Researcher: This site on a flavin reductase like domain-containing protein from Chloroflexota mixes hydrophobic side chains with acidic ones and a stretch of loop backbone. A binder has to cover the greasy parts while giving the polar groups partners.

The target sequence is: MPRQPINIEDLSLQPHFLFHHRSVLLTCGDYLTEDFNAMTIGWGALGTMWSRPFAFVAVRHSRYTYQFMEKYDSFTVSAFPEQYHDALKLLGSRSGRDGDKIAASGLNPEASVAISAPSFKEAELVLECHKIYADDLNPAHFLDETIENHYPTRDYHCIYYGEIVAVTGIDNYRA

The starting minibinder, 75 residues long, is: SPEARQALLLRLLARDAVPRMSEADRAEFRELAKQYHGSDDRRDELAGEITAFAKRFLSDEEFDAVVAEWERLIQ

Predicted complex (target, then binder):
Amino acid sequence: MPRQPINIEDLSLQPHFLFHHRSVLLTCGDYLTEDFNAMTIGWGALGTMWSRPFAFVAVRHSRYTYQFMEKYDSFTVSAFPEQYHDALKLLGSRSGRDGDKIAASGLNPEASVAISAPSFKEAELVLECHKIYADDLNPAHFLDETIENHYPTRDYHCIYYGEIVAVTGIDNYRA
Amino acid sequence: SPEARQALLLRLLARDAVPRMSEADRAEFRELAKQYHGSDDRRDELAGEITAFAKRFLSDEEFDAVVAEWERLIQ
């Protein structure tokens, strides 16, 4: 089922199901120069801040994708049909700097509508995001001290707010 | 913006042309793309070069289809 444009005000989805249960693919880089990387993420949020619709994502400094997130101004967040579960599992693995994981996944990059970061042909939903805020998580600000349990090696996440500048999806994501 | 519309066209051309390129041609195409992103004063010239390069790998009909798709997207 090909994706179609969705106005942000008509976007309908369940964020806890999308991120926690299904997982999504974070992709950053530049499609035209073929300089991009992707990783599966399960932590994220959607909302409105600064009067802008945003996607919130987090990337550990140790992940290869982190370098791309710092270098480039845009990223995509993509959801996939269930049949691509194994592809997302591969892209979520911590097997180092294997830039060929995208090729091994069988997913096919394609041009995004509004930004330089790639989309994927197989995605059923793509949020095209332009970075508007980034910061490192500061452990001195963990108000619940058990949050530190996620960071036994002190490899804290960098967080990013990306304004959603285009949405494409199948009708399931349209209100 | 005119710059965003131009970049979208180049991405759509690359989508259809790059899979048909040899490794050597893809490396040359990537170098043109890097120059395009790194240049403000040569942006339009480099967009033309990228378009001409990509067109070598598309039929006239395929090229026209990309342009038609692009026109629908920028409305």
């Amino acid at each position: 089922m090909p994706r179609q444009p969705i106005n942000i005000e008509d976007l309908s989805l369940q964020p806890h199901f999308l991120f926690h249960h299904r997982s999504v693919l974070l992709t950053c880089g530049d499609y035209l120069t073929e300089d991009f990387n992707a990783m599966t993420i399960g932590w994220g949020a959607l909302g409105t801040m600064w009067s802008r619709p945003f996607a919130f994502v987090a990337v550990r400094h140790s992940r290869y994708t982190y370098q791309f997130m710092e270098k480039y101004d845009s990223f995509t967040v993509s959801a996939f049909p269930e049949q691509y579960h194994d592809a997302l599992k591969l892209l979520g693995s911590r097997s180092g700097r294997d830039g060929d994981k995208i090729a091994a996944s069988g997913l096919n990059p394609e041009a995004s509508v509004a930004i330089s970061a790639p989309s994927f042909k197989e995605a059923e939903l793509v949020l095209e995001c332009h970075k508007i805020y980034a910061d490192d998580l500061n452990p001195a600000h963990f108000l619940d001290e058990t949050i530190e349990n996620h960071y036994p090696t002190r490899d804290y996440h960098c967080i990013y707010y990306g304004e959603i500048v285009a949405v494409t999806g199948i009708d399931n994501y349209r209100a | 913006s005119p710059e965003a519309r131009q970049a979208l066209l180049l991405r759509l051309l690359a989508r259809d042309a790059v899979p048909r390129m040899s490794e050597a041609d893809r490396a040359e195409f990537r170098e043109l793309a890097k120059q395009y992103h790194g240049s403000d004063d040569r942006r339009d010239e480099l967009a033309g070069e990228i378009t001409a390069f990509a067109k070598r790998f598309l039929s006239d009909e395929e090229f026209d289809a990309v342009v038609a798709e692009w026109e629908r997207l920028i409305q």

How do they meet?

Modeller: Every structure and binding outcome here is a computed prediction, not a measurement. The binder's first helix lies against target Y31, L32 and the loop around V113. Its second helix covers target L32 and T33 and reaches the acidic D30 and E34. Each mutant is compared with the reference, the best design so far.

Researcher: Binder A14, in the first helix, only grazes target Y31 and L32. Could A14M give a tighter hold?

Modeller: No, the predicted hold is far looser. The mutant has no reliable placement on the target, so I can only infer that methionine needs more room than this position offers.

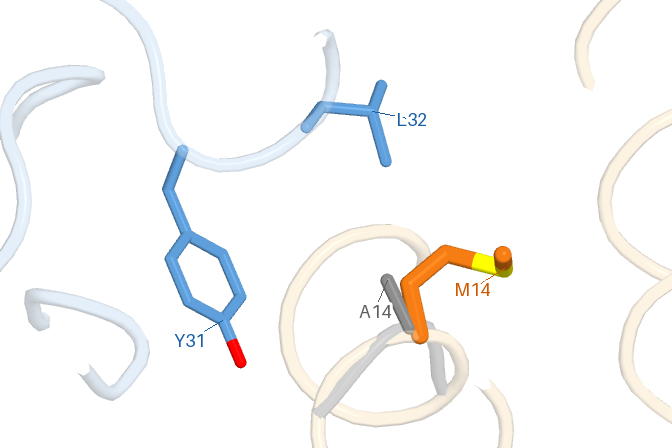
A14M is overlaid on the reference pose near target Y31 and L32, with the old side chain gray, the new one orange and target residues blue. Throughout, dashed lines are the polar contacts of just the one model drawn; the text follows the consensus of the predictions, so the two can differ.

Researcher: Binder A33, in the second helix, rests against target L32 and T33. What does A33F do to affinity?

Modeller: It lowers predicted affinity sharply, and no convincing complex emerges. Where a methyl group already reaches the target, a phenyl ring probably pushes the surfaces apart.

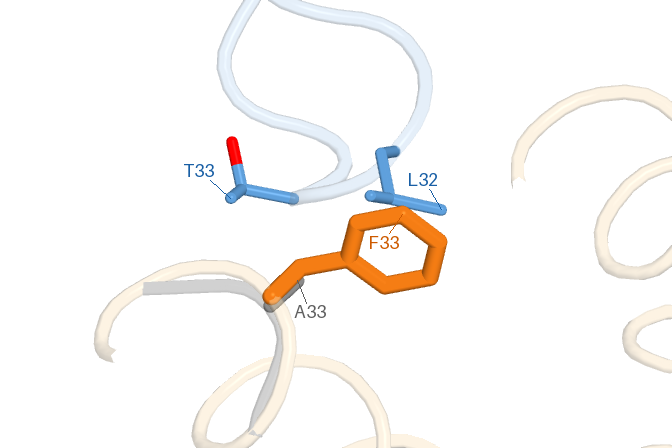
A33F is overlaid on the reference pose beside target L32 and T33.

Researcher: In the first helix, binder R11 lies against target Y31 and hydrogen bonds to the backbone of S112 and I115, while binder L12 brushes target A111. Would R11Y with L12E be worth keeping?

Modeller: No, modelled binding declines steeply, and the placement is uncertain. Tyrosine cannot reproduce arginine's array of hydrogen bond donors, which may matter, but the new glutamate could also contribute.

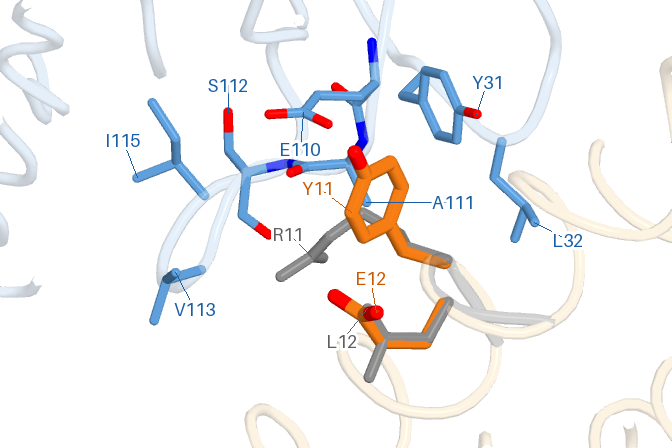
R11Y and L12E are overlaid on the reference pose near target Y31, A111, S112 and I115.

Researcher: Binder K34, in the second helix, makes only glancing contact with target T33. How does K34Y compare with the reference?

Modeller: It is predicted to underperform by a wide margin, with no dependable binding arrangement. The faint original contact doesn't explain so large a loss.

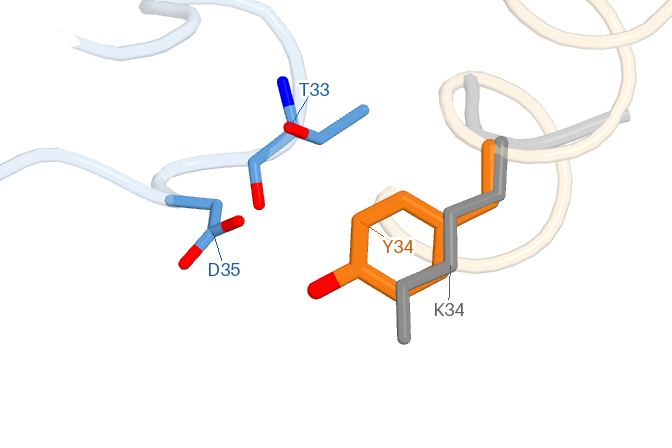
K34Y is overlaid on the reference pose near target T33 and D35.

Researcher: Binder A14 skims target Y31 and L32, and binder V18, a turn further along, skims target E34. Is the mutant with A14W and V18A a poorer binder?

Modeller: Yes, it is predicted to be poorer, and its placement is unresolved. Crowding at position 14 is again plausible, though the loss is smaller than with methionine alone, so bulk cannot be the whole account. The effect of V18A can't be separated out.

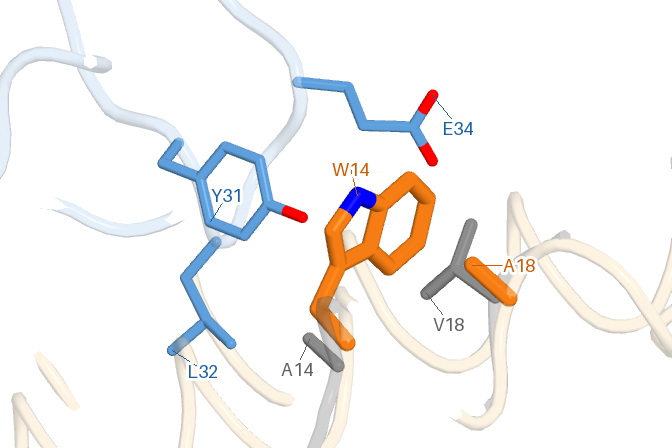
A14W and V18A are overlaid on the reference pose near target Y31, L32 and E34.

Researcher: In the binder's second helix, A24 has no lasting target contact, while H37 touches and hydrogen bonds to target D30. Would you expect A24D with H37K to help engagement?

Modeller: Yes, it is expected to help greatly, and this mutant becomes the reference. K37 forms a salt bridge with target D30, lies against D30 and T33, and hydrogen bonds to S116. Binder Y36 also gains contact with target L32, while binder D24 has no steady partner on the target. Lysine's reach is a plausible explanation, but neither mutation is tested alone.

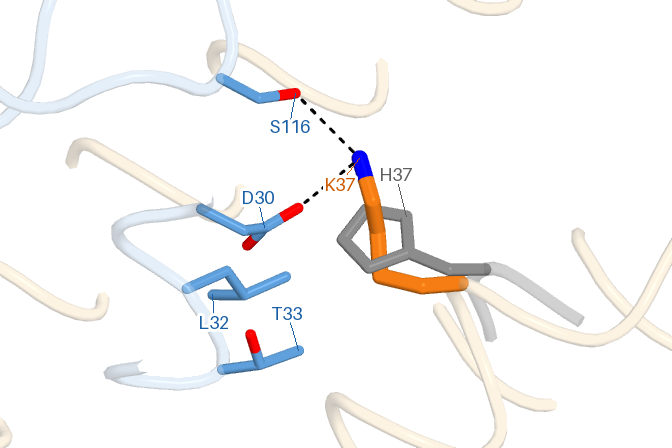
H37K is shown with target D30, L32, T33 and S116.

Researcher: In the binder's first helix, L10 sits against target L32, and L12 just reaches target A111. Could L10M with L12H tighten the hold?

Modeller: No, the computed hold is much looser, with no trustworthy pose. Disturbing the fit against target L32 may be costly, although the histidine could equally be responsible.

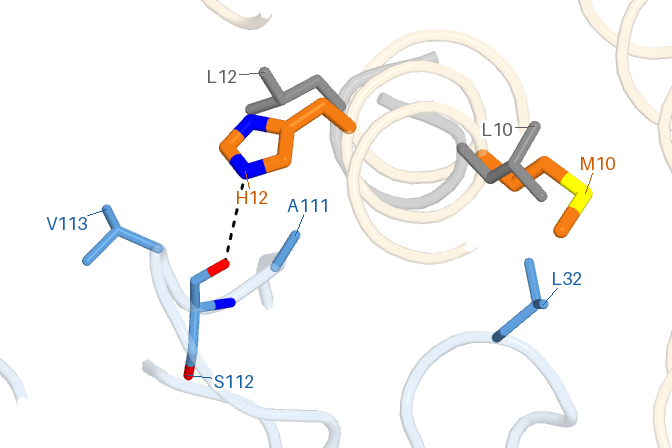
L10M and L12H are shown with target L32, A111, S112 and V113.

Researcher: Binder R30, in the second helix, touches target T33 and forms a salt bridge with E34. Binder K37 pairs with target D30 and also reaches T33 and S116. What does R30W with K37N do to affinity?

Modeller: It lowers predicted affinity substantially, leaving the complex poorly defined. Two long, positive side chains facing acidic residues become neutral at once. Losing their salt bridges could explain the drop, as could tryptophan's bulk, so neither mutation can take the blame alone.

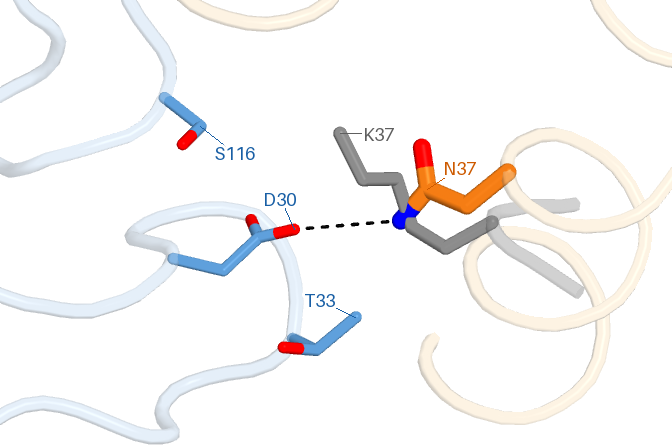
K37N is shown with target D30, T33 and S116.

Researcher: Binder R11 links target Y31 with the backbone of S112 and I115. Would R11V on its own be worth keeping?

Modeller: No, predicted binding falls a long way, and the binder finds no clear position. This isolates the arginine. Valine is short and its side chain cannot donate hydrogen bonds, so it presumably leaves the binder without an anchor on the loop.

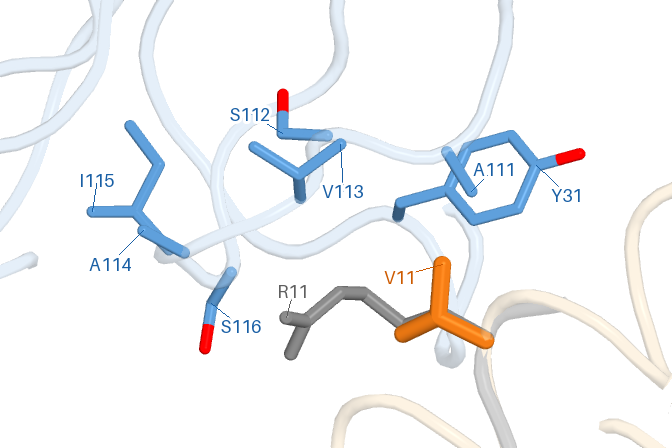
R11V is overlaid on the reference pose near target Y31 and the stretch from A111 to S116.

Researcher: Binder K37 has its salt bridge to target D30, its contact with T33 and its hydrogen bond to S116. How does K37E compare with the reference?

Modeller: It probably matches the reference in predicted binding, and lysine stays. E37 still lies against target D30, despite bringing two negative charges together, and the other contacts are gone. Those changes don't explain the even result, but they suggest that a positive charge is not essential here.

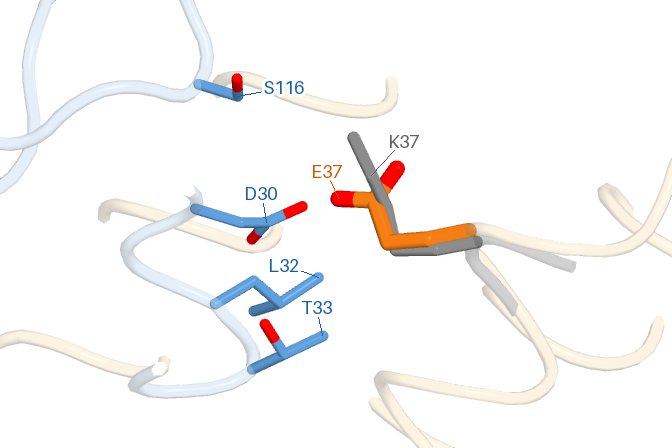
K37E is shown with target D30, L32, T33 and S116.

Researcher: Binder R15, in the first helix, leans on target Y31. Is the R15T mutant a poorer binder?

Modeller: Yes, a far poorer one in the prediction, with no settled orientation on the target. Arginine can lay its long side chain across an aromatic ring, and threonine probably falls short. Threonine's branching close to the backbone may also weaken the helix.

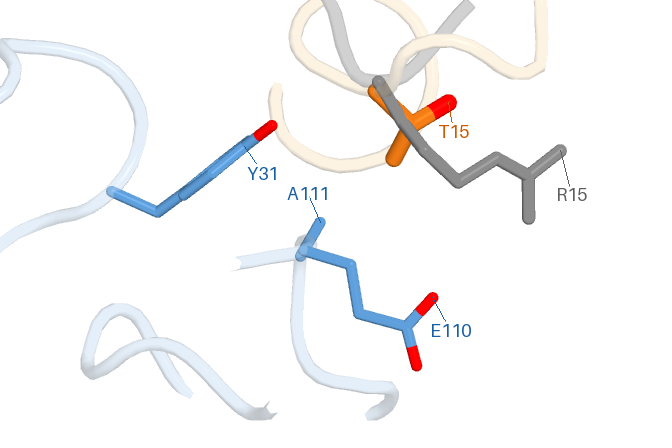
R15T is shown with target Y31, E110 and A111.

Researcher: Binder R11 contacts target Y31 and the loop backbone, while binder Y36, in the second helix, covers target L32. Would you expect R11L with Y36M to help engagement?

Modeller: No, it is expected to hinder engagement severely, and the new contacts can't be assigned with confidence. Leucine, like valine, offers the loop no side chain hydrogen bonds, which could be enough to account for the loss. The contribution of Y36M remains unknown.

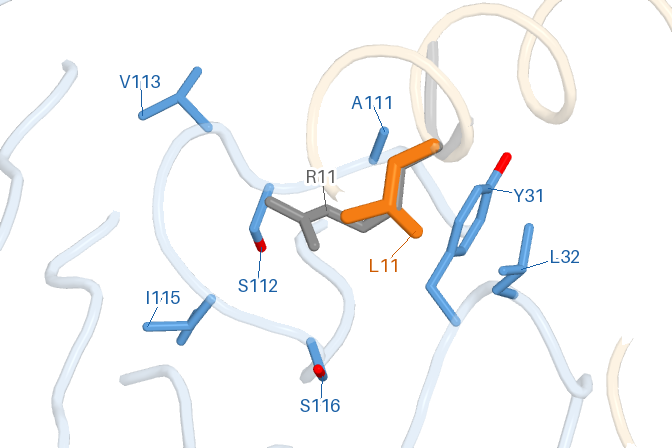
R11L is overlaid on the reference pose near target Y31, L32, S112 and I115.

Researcher: In the reference, binder K37 still reaches target D30, T33 and S116. Could K37L give a tighter hold?

Modeller: No, the modelled hold is looser. L37 keeps only the contact with target T33. Elsewhere, binder R11 comes to rest against target S116 and loses its hydrogen bond to the S112 backbone. Since lysine and glutamate fare alike, I infer that position 37 suits a long side chain with a polar tip that reaches target D30.

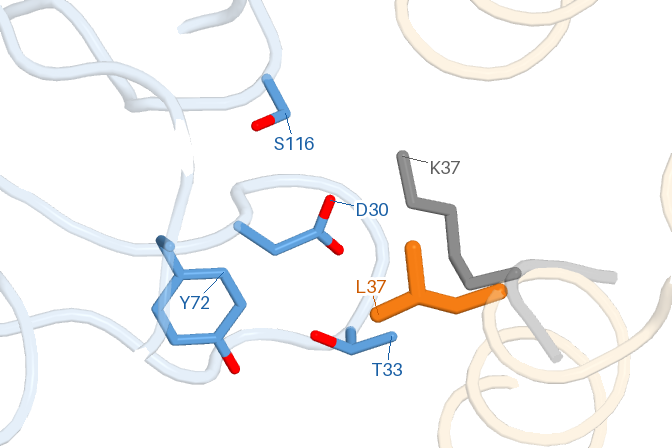
K37L is shown with target D30, T33, Y72 and S116.

Researcher: Binder V18, in the first helix, hardly reaches target E34. What does V18R do to affinity?

Modeller: It raises predicted affinity greatly, and this mutant becomes the reference. R18 lies along target E34, forms a salt bridge with it, and hydrogen bonds to the backbone of target Y31 and L32. Arginine seems to span a gap that valine cannot, bringing its donors to both a carboxylate and backbone carbonyls. As the only mutation, it earns the credit.

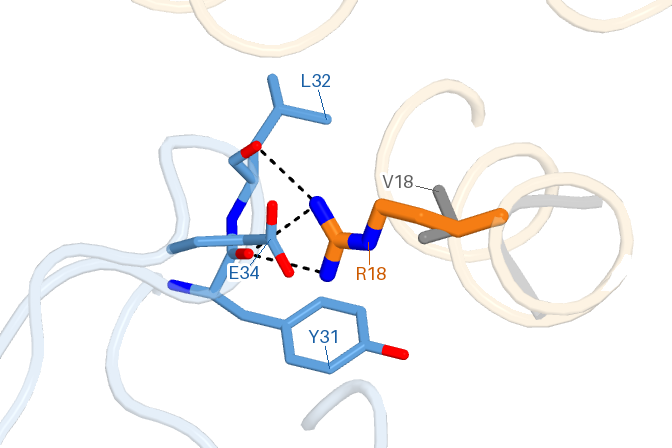
V18R is shown with target Y31, L32 and E34.

Researcher: In the binder's fourth helix, D64 has no persistent contact with the target, and L73 only brushes target V113. Would D64E with L73N be worth keeping?

Modeller: Not especially, since computed binding barely changes, and the reference stays as it is. E64 finds no steady partner, and N73 grazes target V113 much as leucine does. Both positions appear peripheral to the interface.

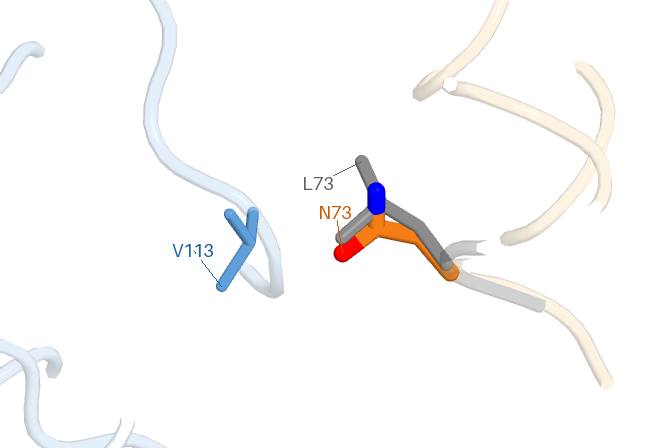
L73N is shown with target V113.

Researcher: Which design comes out best overall?

Modeller: The one carrying V18R, A24D and H37K. It is predicted to bind far better than the starting design, and its interface is modelled with confidence.

Its sequence is: SPEARQALLLRLLARDARPRMSEDDRAEFRELAKQYKGSDDRRDELAGEITAFAKRFLSDEEFDAVVAEWERLIQ

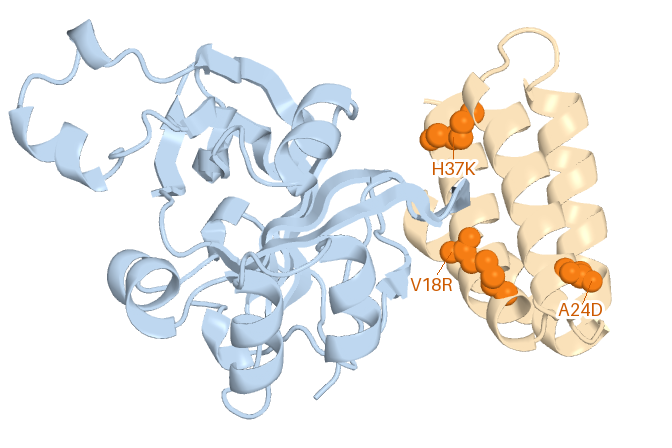
The final complex is shown with the target pale blue, the binder pale orange and the side chains changed by V18R, A24D and H37K as orange spheres.

Researcher: So what does this target want from a binder?

Modeller: The predictions favor close hydrophobic packing surrounded by long polar side chains. Binder L10, F29, A33 and Y36 enclose target L32, while binder L8 covers target V113. Arginine is favored at binder position 11 for target Y31 and the loop backbone, at 15 for packing against Y31, and at 18 for E34 and the backbone of Y31 and L32. Binder R26 and R30 add salt bridges to target E34, and binder K34 rests on target T33. Position 37, facing target D30, does best with a long, polar residue, and either charge serves.

The predictions argue against bulky residues at binder positions 14 and 33, tyrosine at 34, leucine at 37, and shorter, uncharged replacements for the arginines at 11 and 15. A faint contact is no guarantee that a position is free to change, though it can mark a place where a longer side chain finds new partners.